# Substitutions in a nanobody designed against a Pseudomonas DUF2513 protein

The target is a DUF2513 domain-containing protein from Pseudomonas.

Target sequence: MFRDLKLVKRVLIWLEENSPLSGVRRDELREGLLVTVSDSASFDYQLDLLTGGGFVRREPSLAGSDCFKLTWSGHDLLDRLNKES

Starting nanobody (VHH), numbered sequentially along the chain: EVQLVESGGRLVRTGGSLRLSCAASGRSISTFTSGWFRQAPGKEREVVAAIEAKYGEPWHADFVKGRFTISRDNAKNTVYLQMNSLKPEDTAVYYCAAARYDPSSGSVNLYWGQGTQVTVSS

Predicted complex (target, then binder):
Amino acid sequence: MFRDLKLVKRVLIWLEENSPLSGVRRDELREGLLVTVSDSASFDYQLDLLTGGGFVRREPSLAGSDCFKLTWSGHDLLDRLNKES
Amino acid sequence: EVQLVESGGRLVRTGGSLRLSCAASGRSISTFTSGWFRQAPGKEREVVAAIEAKYGEPWHADFVKGRFTISRDNAKNTVYLQMNSLKPEDTAVYYCAAARYDPSSGSVNLYWGQGTQVTVSS
Repeated sequence: MFRDLKLVKRVLIWLEENSPLSGVRRDELREGLLVTVSDSASFDYQLDLLTGGGFVRREPSLAGSDCFKLTWSGHDLLDRLNKES
Repeated sequence: EVQLVESGGRLVRTGGSLRLSCAASGRSISTFTSGWFRQAPGKEREVVAAIEAKYGEPWHADFVKGRFTISRDNAKNTVYLQMNSLKPEDTAVYYCAAARYDPSSGSVNLYWGQGTQVTVSS
């Protein structure tokens, strides 16, 4: 699996635009980005990289499904990616 | 909610070009992630291209990169798919889709059009 900056940028944009304060579940993010089954593994990999890098925060929920939300660093990364395009 | 209506699908020769349109109504398409899917007979539906709500950032699947271009005209509330260098394997029903987080439902809502048939003859 490789880093995919285009997919990373899509994740960051979507979270900034759509995420409530409580965050969104992985499946909600995948559906909101229109990710298909064939792209699901790459999406999961990019989200895990973003989380491990501190750009996205994974928050546990009582229902067992984690929620994801953008961090300060995640906003900075998106701003940087927008300048490079 | 948003209603999506595709148009522009037709029979075209290999190497030809075609532009699909997805007219949205009820809501501004610019508030959704929107895109194009296709489904050939006996195959699963697959994403072709998508365009993000806020920045209009386009994305294209690798199998169409360089040949297809997604775009959006917010004034006409319409999403387009420009298809160049068409091949017989591009033959499919093409569907428009739109998704966003809906605060009233507390979840992501996904909307589909009825589809438009594209047939590429050899």

All structures and outcomes here are computed predictions, not measurements.

## Round 1

Relative to the starting design, the binder substitutions Gly35→Ile, Glu57→Asp and Trp59→Lys make the predicted interaction weaker. Originally, Gly35 in CDR1 grazes target Leu34. In CDR2, Glu57 forms a salt bridge with target Lys9 and rests against Ile13, while Trp59 lies against target Arg10. A lysine near that arginine may be repelled, but the variant cannot be placed reliably on the target, so the cause is unresolved.

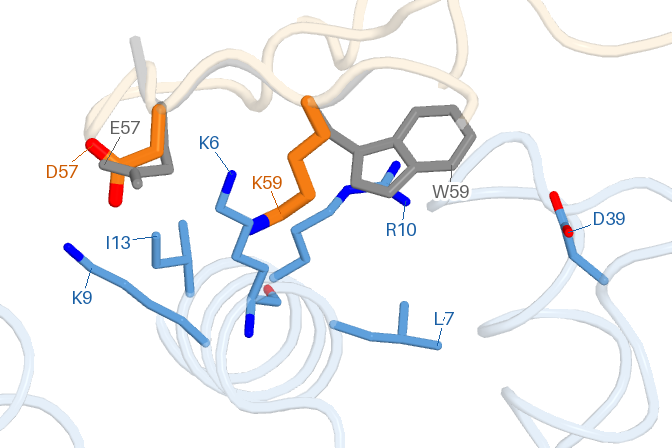
Trp59→Lys and Glu57→Asp laid onto the earlier design's pose, with old side chains gray, new ones orange and target residues, including Lys9, Arg10 and Ile13, blue. These views use one predicted model apiece and draw its polar contacts as dashes; the discussion ignores those that don't recur across predictions.

## Round 2

Weaker binding is computed for Glu52→Tyr, Tyr101→His and Val108→Lys. In the starting binder, Glu52 in CDR2 pairs with target Arg10. In CDR3, Tyr101 contacts target Trp14, Asn18, Pro20 and Val24, and Val108 meets target Trp14, Glu28 and Glu31. More polar replacements may suit the surface around Trp14 poorly, although the new contacts are uncertain.

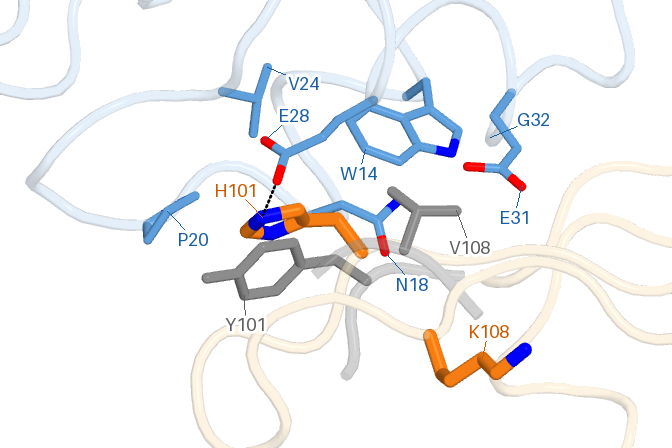
Tyr101→His and Val108→Lys near target Trp14, Pro20, Glu28 and Glu31.

## Round 3

The predicted verdict on Ala99→Ile, Arg100→Asn and Leu110→Ile, all in CDR3, is reduced binding. Beforehand, Ala99 sits against target Gly32, Arg100 skims target Asn18, and Leu110 touches target Glu31. An alanine so close to a helix may have little room to grow, but there is no dependable model of the complex to confirm crowding.

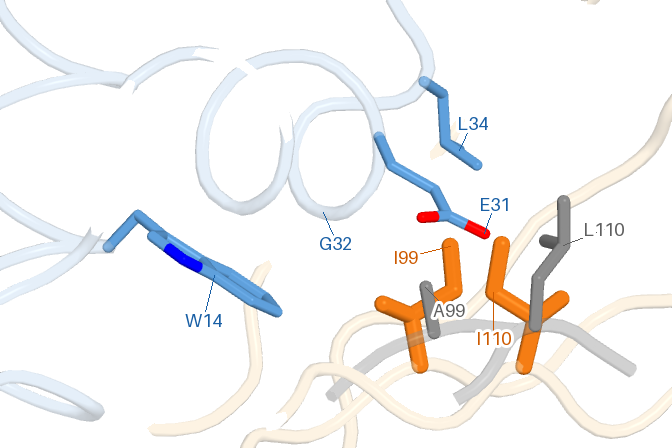
Ala99→Ile and Leu110→Ile near target Glu31, Gly32 and Leu34.

## Round 4

The variant with Thr33→Glu, Arg100→Leu and Gly106→Asn is expected to bind less tightly than the starting design. Binder Thr33 in CDR1 originally lies against target Leu33 and Leu34, whereas Arg100 and Gly106 only brush target Asn18 and Glu28, respectively. Placing a charge beside leucines is a plausible cost, though the variant's position on the target is unclear.

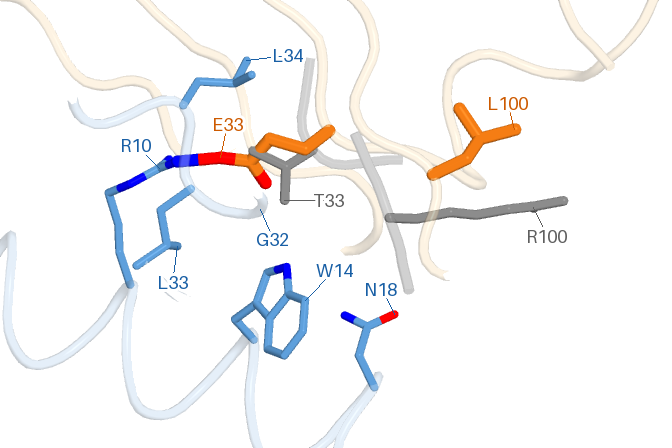
Thr33→Glu and Arg100→Leu near target Asn18, Leu33 and Leu34.

## Round 5

Relative to the starting design, Pro103→Tyr makes the predicted interaction neither stronger nor weaker. The CDR3 proline has no consistent contact with the target, while the tyrosine reaches Pro20 in a target loop. Aromatic rings often stack well on proline, but this contact alone brings no evident gain, and the substitution is not kept.

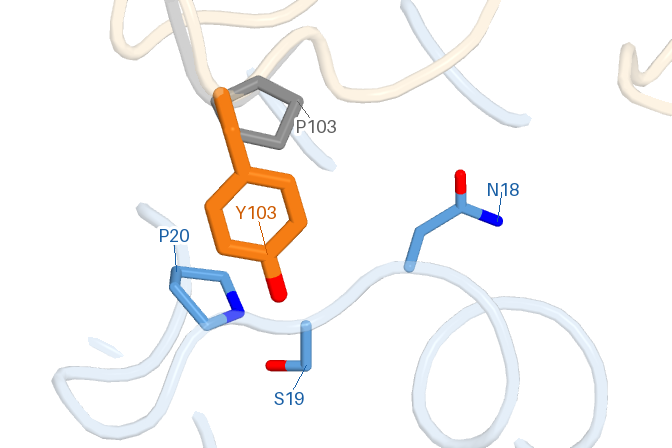
Pro103→Tyr near target Asn18, Ser19 and Pro20.

## Round 6

Essentially unaltered binding is computed for Leu110→Lys. The leucine rests against target Glu31; the lysine forms a salt bridge with it and also touches target Leu34. The cost of drawing charged groups out of water may offset the new pairing. The starting design remains the best so far.

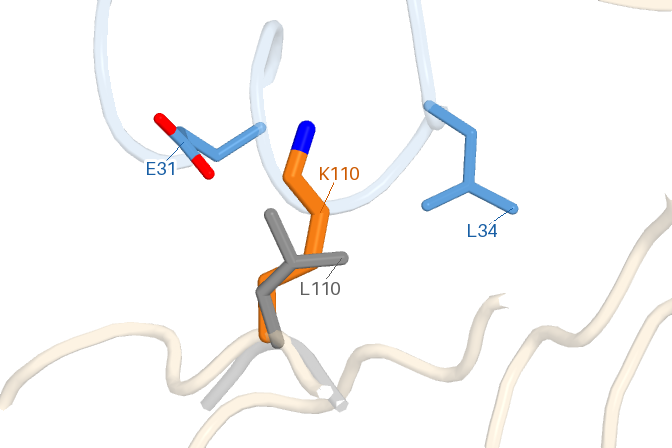
Leu110→Lys near target Glu31 and Leu34.

## Round 7

For Thr33→Tyr, Glu57→His and Arg100→Glu, the predicted verdict is reduced binding. The set puts a large ring where Thr33 meets target Leu33 and Leu34, removes the acid paired with target Lys9, and reverses a charge near target Asn18. Any of these could contribute, and the modelled complex is too uncertain to separate them.

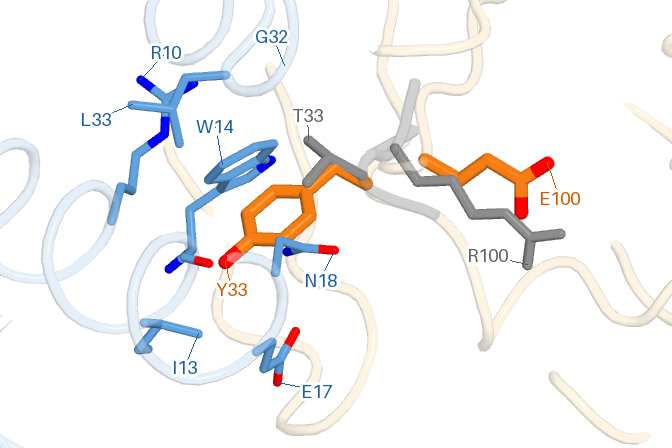
Thr33→Tyr and Arg100→Glu near target Trp14, Asn18 and Leu33.

## Round 8

The Ser107→Arg variant is expected to bind more tightly than the starting design. The CDR3 serine hardly reaches target Glu28, whereas arginine lies along it and forms a salt bridge, despite the like charge of target Arg25 nearby. Binder Val108 gains a backbone hydrogen bond to Glu28, and Ala99 reaches target Leu34. Meanwhile, binder Glu52 loses contact with target Ile13, and Lys54 with target Glu17. Closer engagement of Glu28 probably outweighs these losses. Arg107 is carried forward.

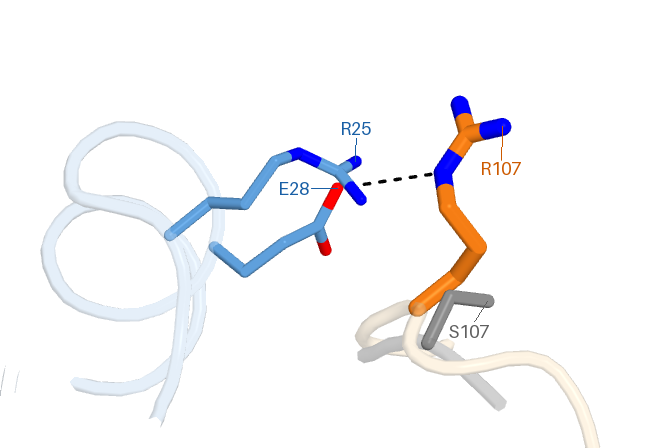
Ser107→Arg near target Arg25 and Glu28.

## Round 9

Relative to the best design so far, Ser34→Met makes the predicted interaction neither stronger nor weaker. Either side chain at this CDR1 position makes only marginal contact with target Leu34, which may explain the indifference. Elsewhere, binder Tyr55 reaches target Asn82, and binder Lys65 is no longer close to target Lys6. The substitution is set aside.

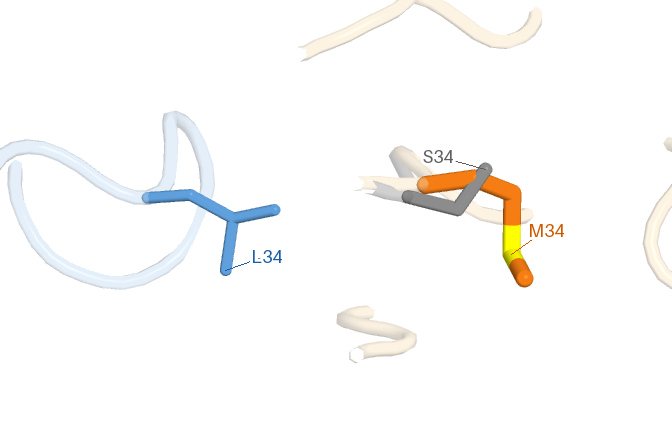
Binder Ser34→Met near target Leu34.

## Round 10

Much weaker binding is computed for Gly35→Lys, Glu57→Asp and Leu110→Thr. A long, charged side chain replaces glycine near target Leu34, the acid paired with target Lys9 is shortened, and a smaller residue replaces the leucine against target Glu31. Crowding or lost reach could be responsible, but the variant has no reliable binding geometry.

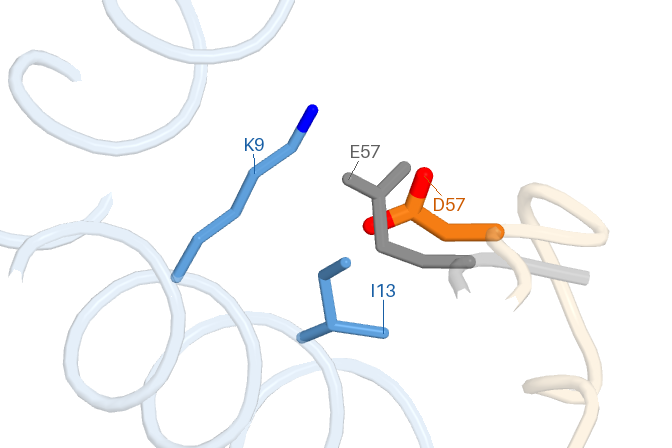
Glu57→Asp near target Lys9 and Ile13.

## Round 11

The modelled verdict on Ser34→Gly, Ala53→Pro and Ala97→Met is reduced binding. Binder Ser34 and Ala97 only graze target Leu34, and Ala53 scarcely meets target Glu17. These slight contacts do not explain the loss, and the new ones are undetermined. Glycine and proline could instead alter the shape of the binder's loops.

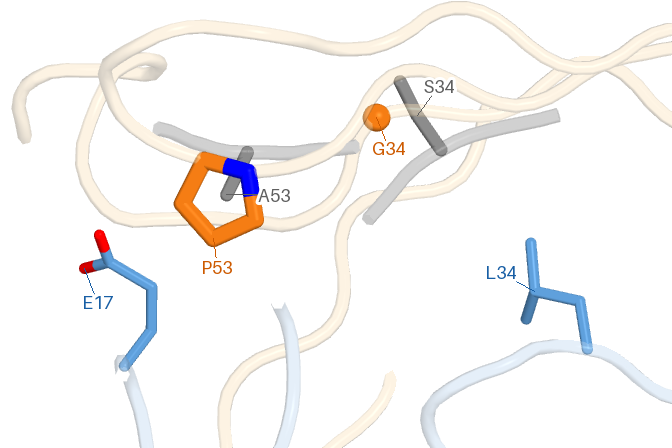
Ala53→Pro and Ser34→Gly near target Glu17 and Leu34.

## Round 12

The variant with Thr33→Ala, Trp59→Lys and Tyr101→Glu is expected to bind far less tightly than the best design so far. It trims the side chain against target Leu34 and puts charges in place of the rings covering target Arg10 and the patch of Trp14, Asn18, Pro20 and Val24. Lost nonpolar contact is a likely cause, although the complex is poorly defined and no substitution can be singled out.

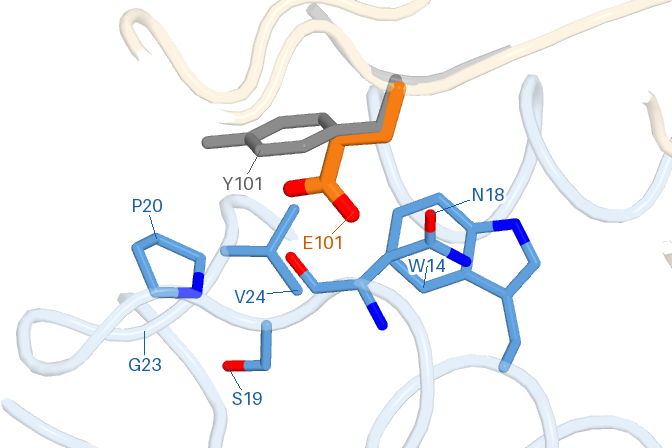
Tyr101→Glu laid onto the earlier design's pose, near target Trp14, Asn18, Pro20 and Val24.

## Round 13

Relative to the best design so far, Arg107→Tyr leaves the predicted interaction about as strong. Tyrosine still lies against target Glu28, giving up the salt bridge but also avoiding the like charge of target Arg25. Binder Glu52 and Lys54 regain contact with target Ile13 and Glu17, respectively, though Glu52 also nears the negative charge of Glu17. A positive charge therefore seems dispensable at position 107. Arg107 stays.

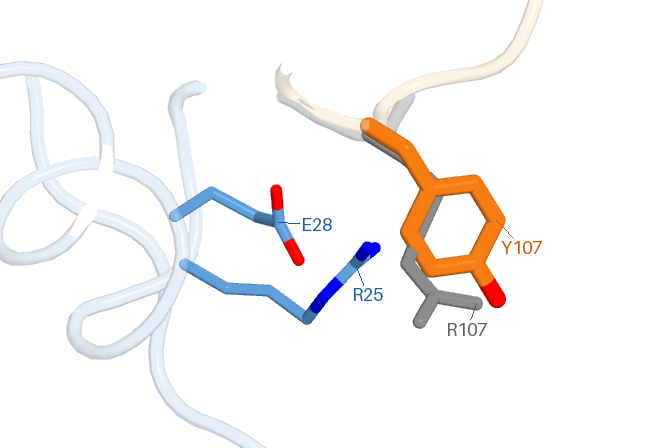
Arg107→Tyr near target Arg25 and Glu28.

## Round 14

Tighter binding is computed for Ser34→Met, Glu52→Met and Pro103→Tyr. Binder Met52 trades the salt bridge with target Arg10 for packing against Arg10, Ile13, Trp14 and Leu33, a largely nonpolar surface suited to a flexible hydrophobic side chain. Tyr103 lies against target Asn18 and Pro20 and hydrogen-bonds to the Asn18 backbone, while Met34 remains peripheral. Binder Phe37 and Ala99 lose contact with target Thr36 and Gly32, respectively.

Met34 and Tyr103 each make little difference alone, which points toward Met52, but it is not tested separately and the gain may need the combination. All three are carried forward.

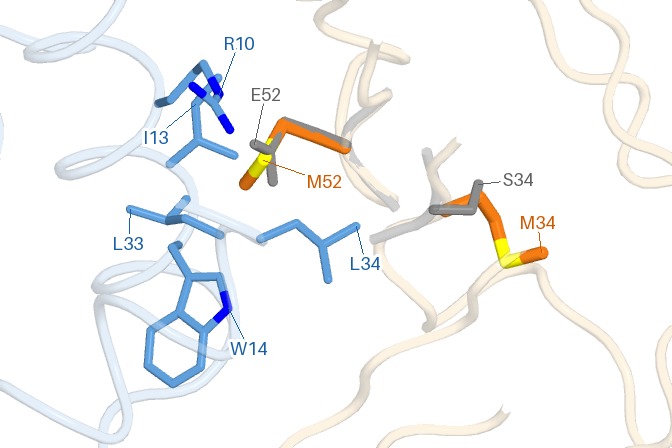
Glu52→Met and Ser34→Met near target Arg10, Ile13, Trp14, Leu33 and Leu34.

## Round 15

The predicted verdict on Thr33→Phe, Glu57→Pro and Val108→Trp is greatly reduced binding. Beforehand, Thr33 touches target Leu34, Glu57 pairs with target Lys9, and Val108 fits against target Glu28, Glu31 and Gly32. The large rings may overfill their sites, and proline removes the charge while constraining the backbone. Without a trustworthy placement of the variant, these remain possibilities.

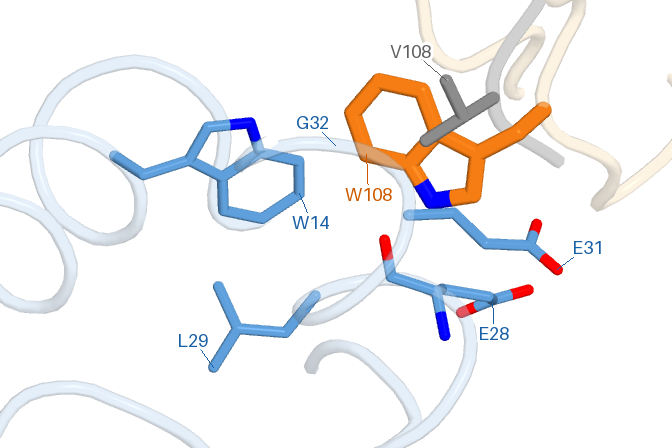
Val108→Trp near target Trp14, Glu28, Glu31 and Gly32.

## Round 16

The Tyr55→Met variant is expected to bind about as well as the best design so far. This CDR2 tyrosine contacts target Ile13 and Asn82 and hydrogen-bonds to Glu16. Methionine keeps the Ile13 contact and makes a backbone hydrogen bond to target Glu17. Among other shifts, binder Lys54 loses its salbridge partner, target Glu16, while Phe37 regains target Thr36. Gains and losses appear to balance, and Tyr55 is retained.

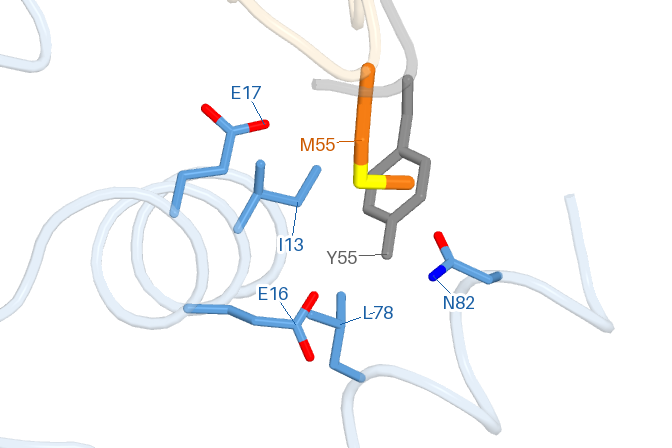
Tyr55→Met near target Ile13, Glu16, Glu17 and Asn82.

## Round 17

Relative to the best design so far, Tyr55→Arg, Arg107→Asn and Val108→Thr make the predicted interaction stronger. Arg55 preserves the contact with target Ile13 and forms salt bridges with Glu16 and Glu17, complementing this acidic stretch of helix, although binder Lys54 loses its own bridge to Glu16. Asn107 replaces a like-charge encounter with target Arg25 by a hydrogen bond. Thr108, similar in shape to valine but bearing a hydroxyl, still touches target Glu31 and adds hydrogen bonds to the side chain and backbone of Glu28.

Each change looks chemically favorable, but their shares cannot be separated. All three are carried forward.

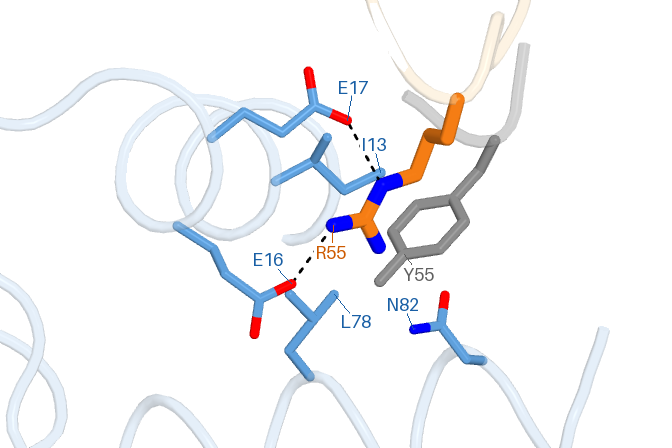
Tyr55→Arg near target Ile13, Glu16 and Glu17.

## Round 18

Weaker binding is computed for Glu57→Asn. The shorter, neutral side chain still touches target Ile13 but loses the salt bridge with Lys9. In the binder framework, the His60 backbone hydrogen bond and the Asp62 salt bridge to target Lys6 also disappear. Because this substitution is made alone, it suggests that Glu57 helps hold this edge of the binder against the target's lysines. Glu57 stays.

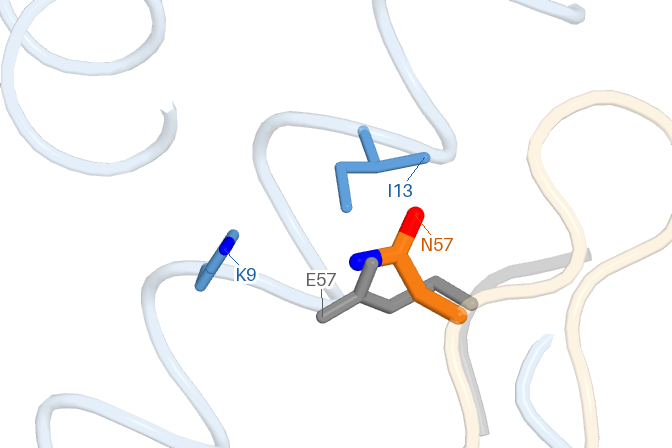
Glu57→Asn near target Lys9 and Ile13.

## Round 19

The modelled verdict on Ala97→Leu is reduced binding. At the base of CDR3, leucine makes fuller contact with target Leu34 than alanine does, yet binder Trp59, His60 and Asp62 all lose contact with target Lys6. The extra bulk may shift the binder, costing more elsewhere than it adds locally. Ala97 is retained.

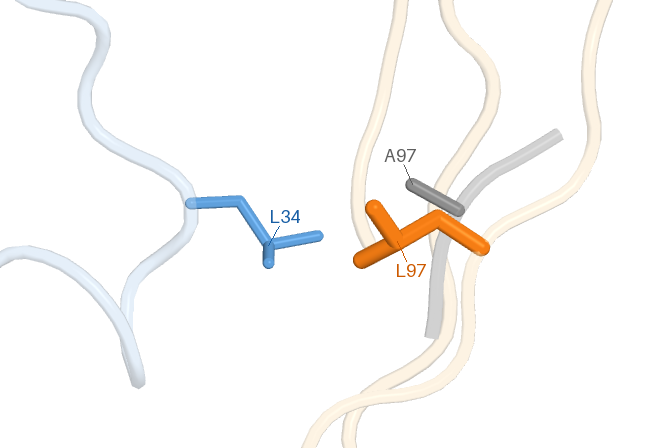
Ala97→Leu near target Leu34.

## The resulting design

The best design overall comes from round 17 and carries Ser34→Met, Glu52→Met, Tyr55→Arg, Pro103→Tyr, Ser107→Asn and Val108→Thr. Its predicted binding is far better than that of the starting design, and its interface is modelled with moderate confidence.

Final sequence: EVQLVESGGRLVRTGGSLRLSCAASGRSISTFTMGWFRQAPGKEREVVAAIMAKRGEPWHADFVKGRFTISRDNAKNTVYLQMNSLKPEDTAVYYCAAARYDYSSGNTNLYWGQGTQVTVSS

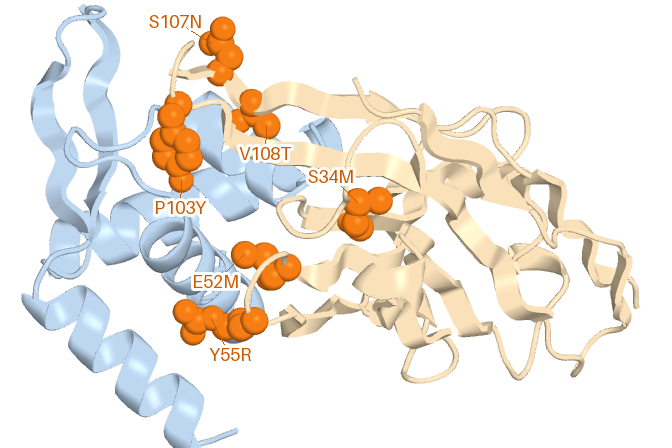
The whole final complex, with the target pale blue, the binder pale orange and side chains that differ from the start as orange spheres.

## What this target wants from a binder

Along the target's helical stretch from Lys6 to Glu17, the predictions favor complementary charges: binder Glu57 and Asp62 opposite target Lys9 and Lys6, and binder Arg55 opposite target Glu16 and Glu17. Of these, only Glu57 is supported by an isolated substitution. Binder Trp59 lies against target Lys6 and Arg10.

On the nonpolar surfaces, the favored design places a flexible hydrophobic residue, Met52, against target Ile13, Trp14 and Leu33, and the aromatic Tyr101 and Tyr103 around target Pro20. Binder Thr33, Phe37, Val47 and Ala99 cover the region of target Leu34 and Thr36. Near target Arg25 and Glu28, it uses compact hydrogen-bonding residues, Asn107 and Thr108, although arginine and tyrosine are also accommodated at 107.

The predictions disfavor neutralizing binder Glu57 and enlarging Ala97 to leucine. With less certainty, since the evidence comes from combined substitutions, they also argue against bulky or charged residues at binder positions 33, 35 and 108, and against exchanging the rings of Trp59 and Tyr101 for charged side chains.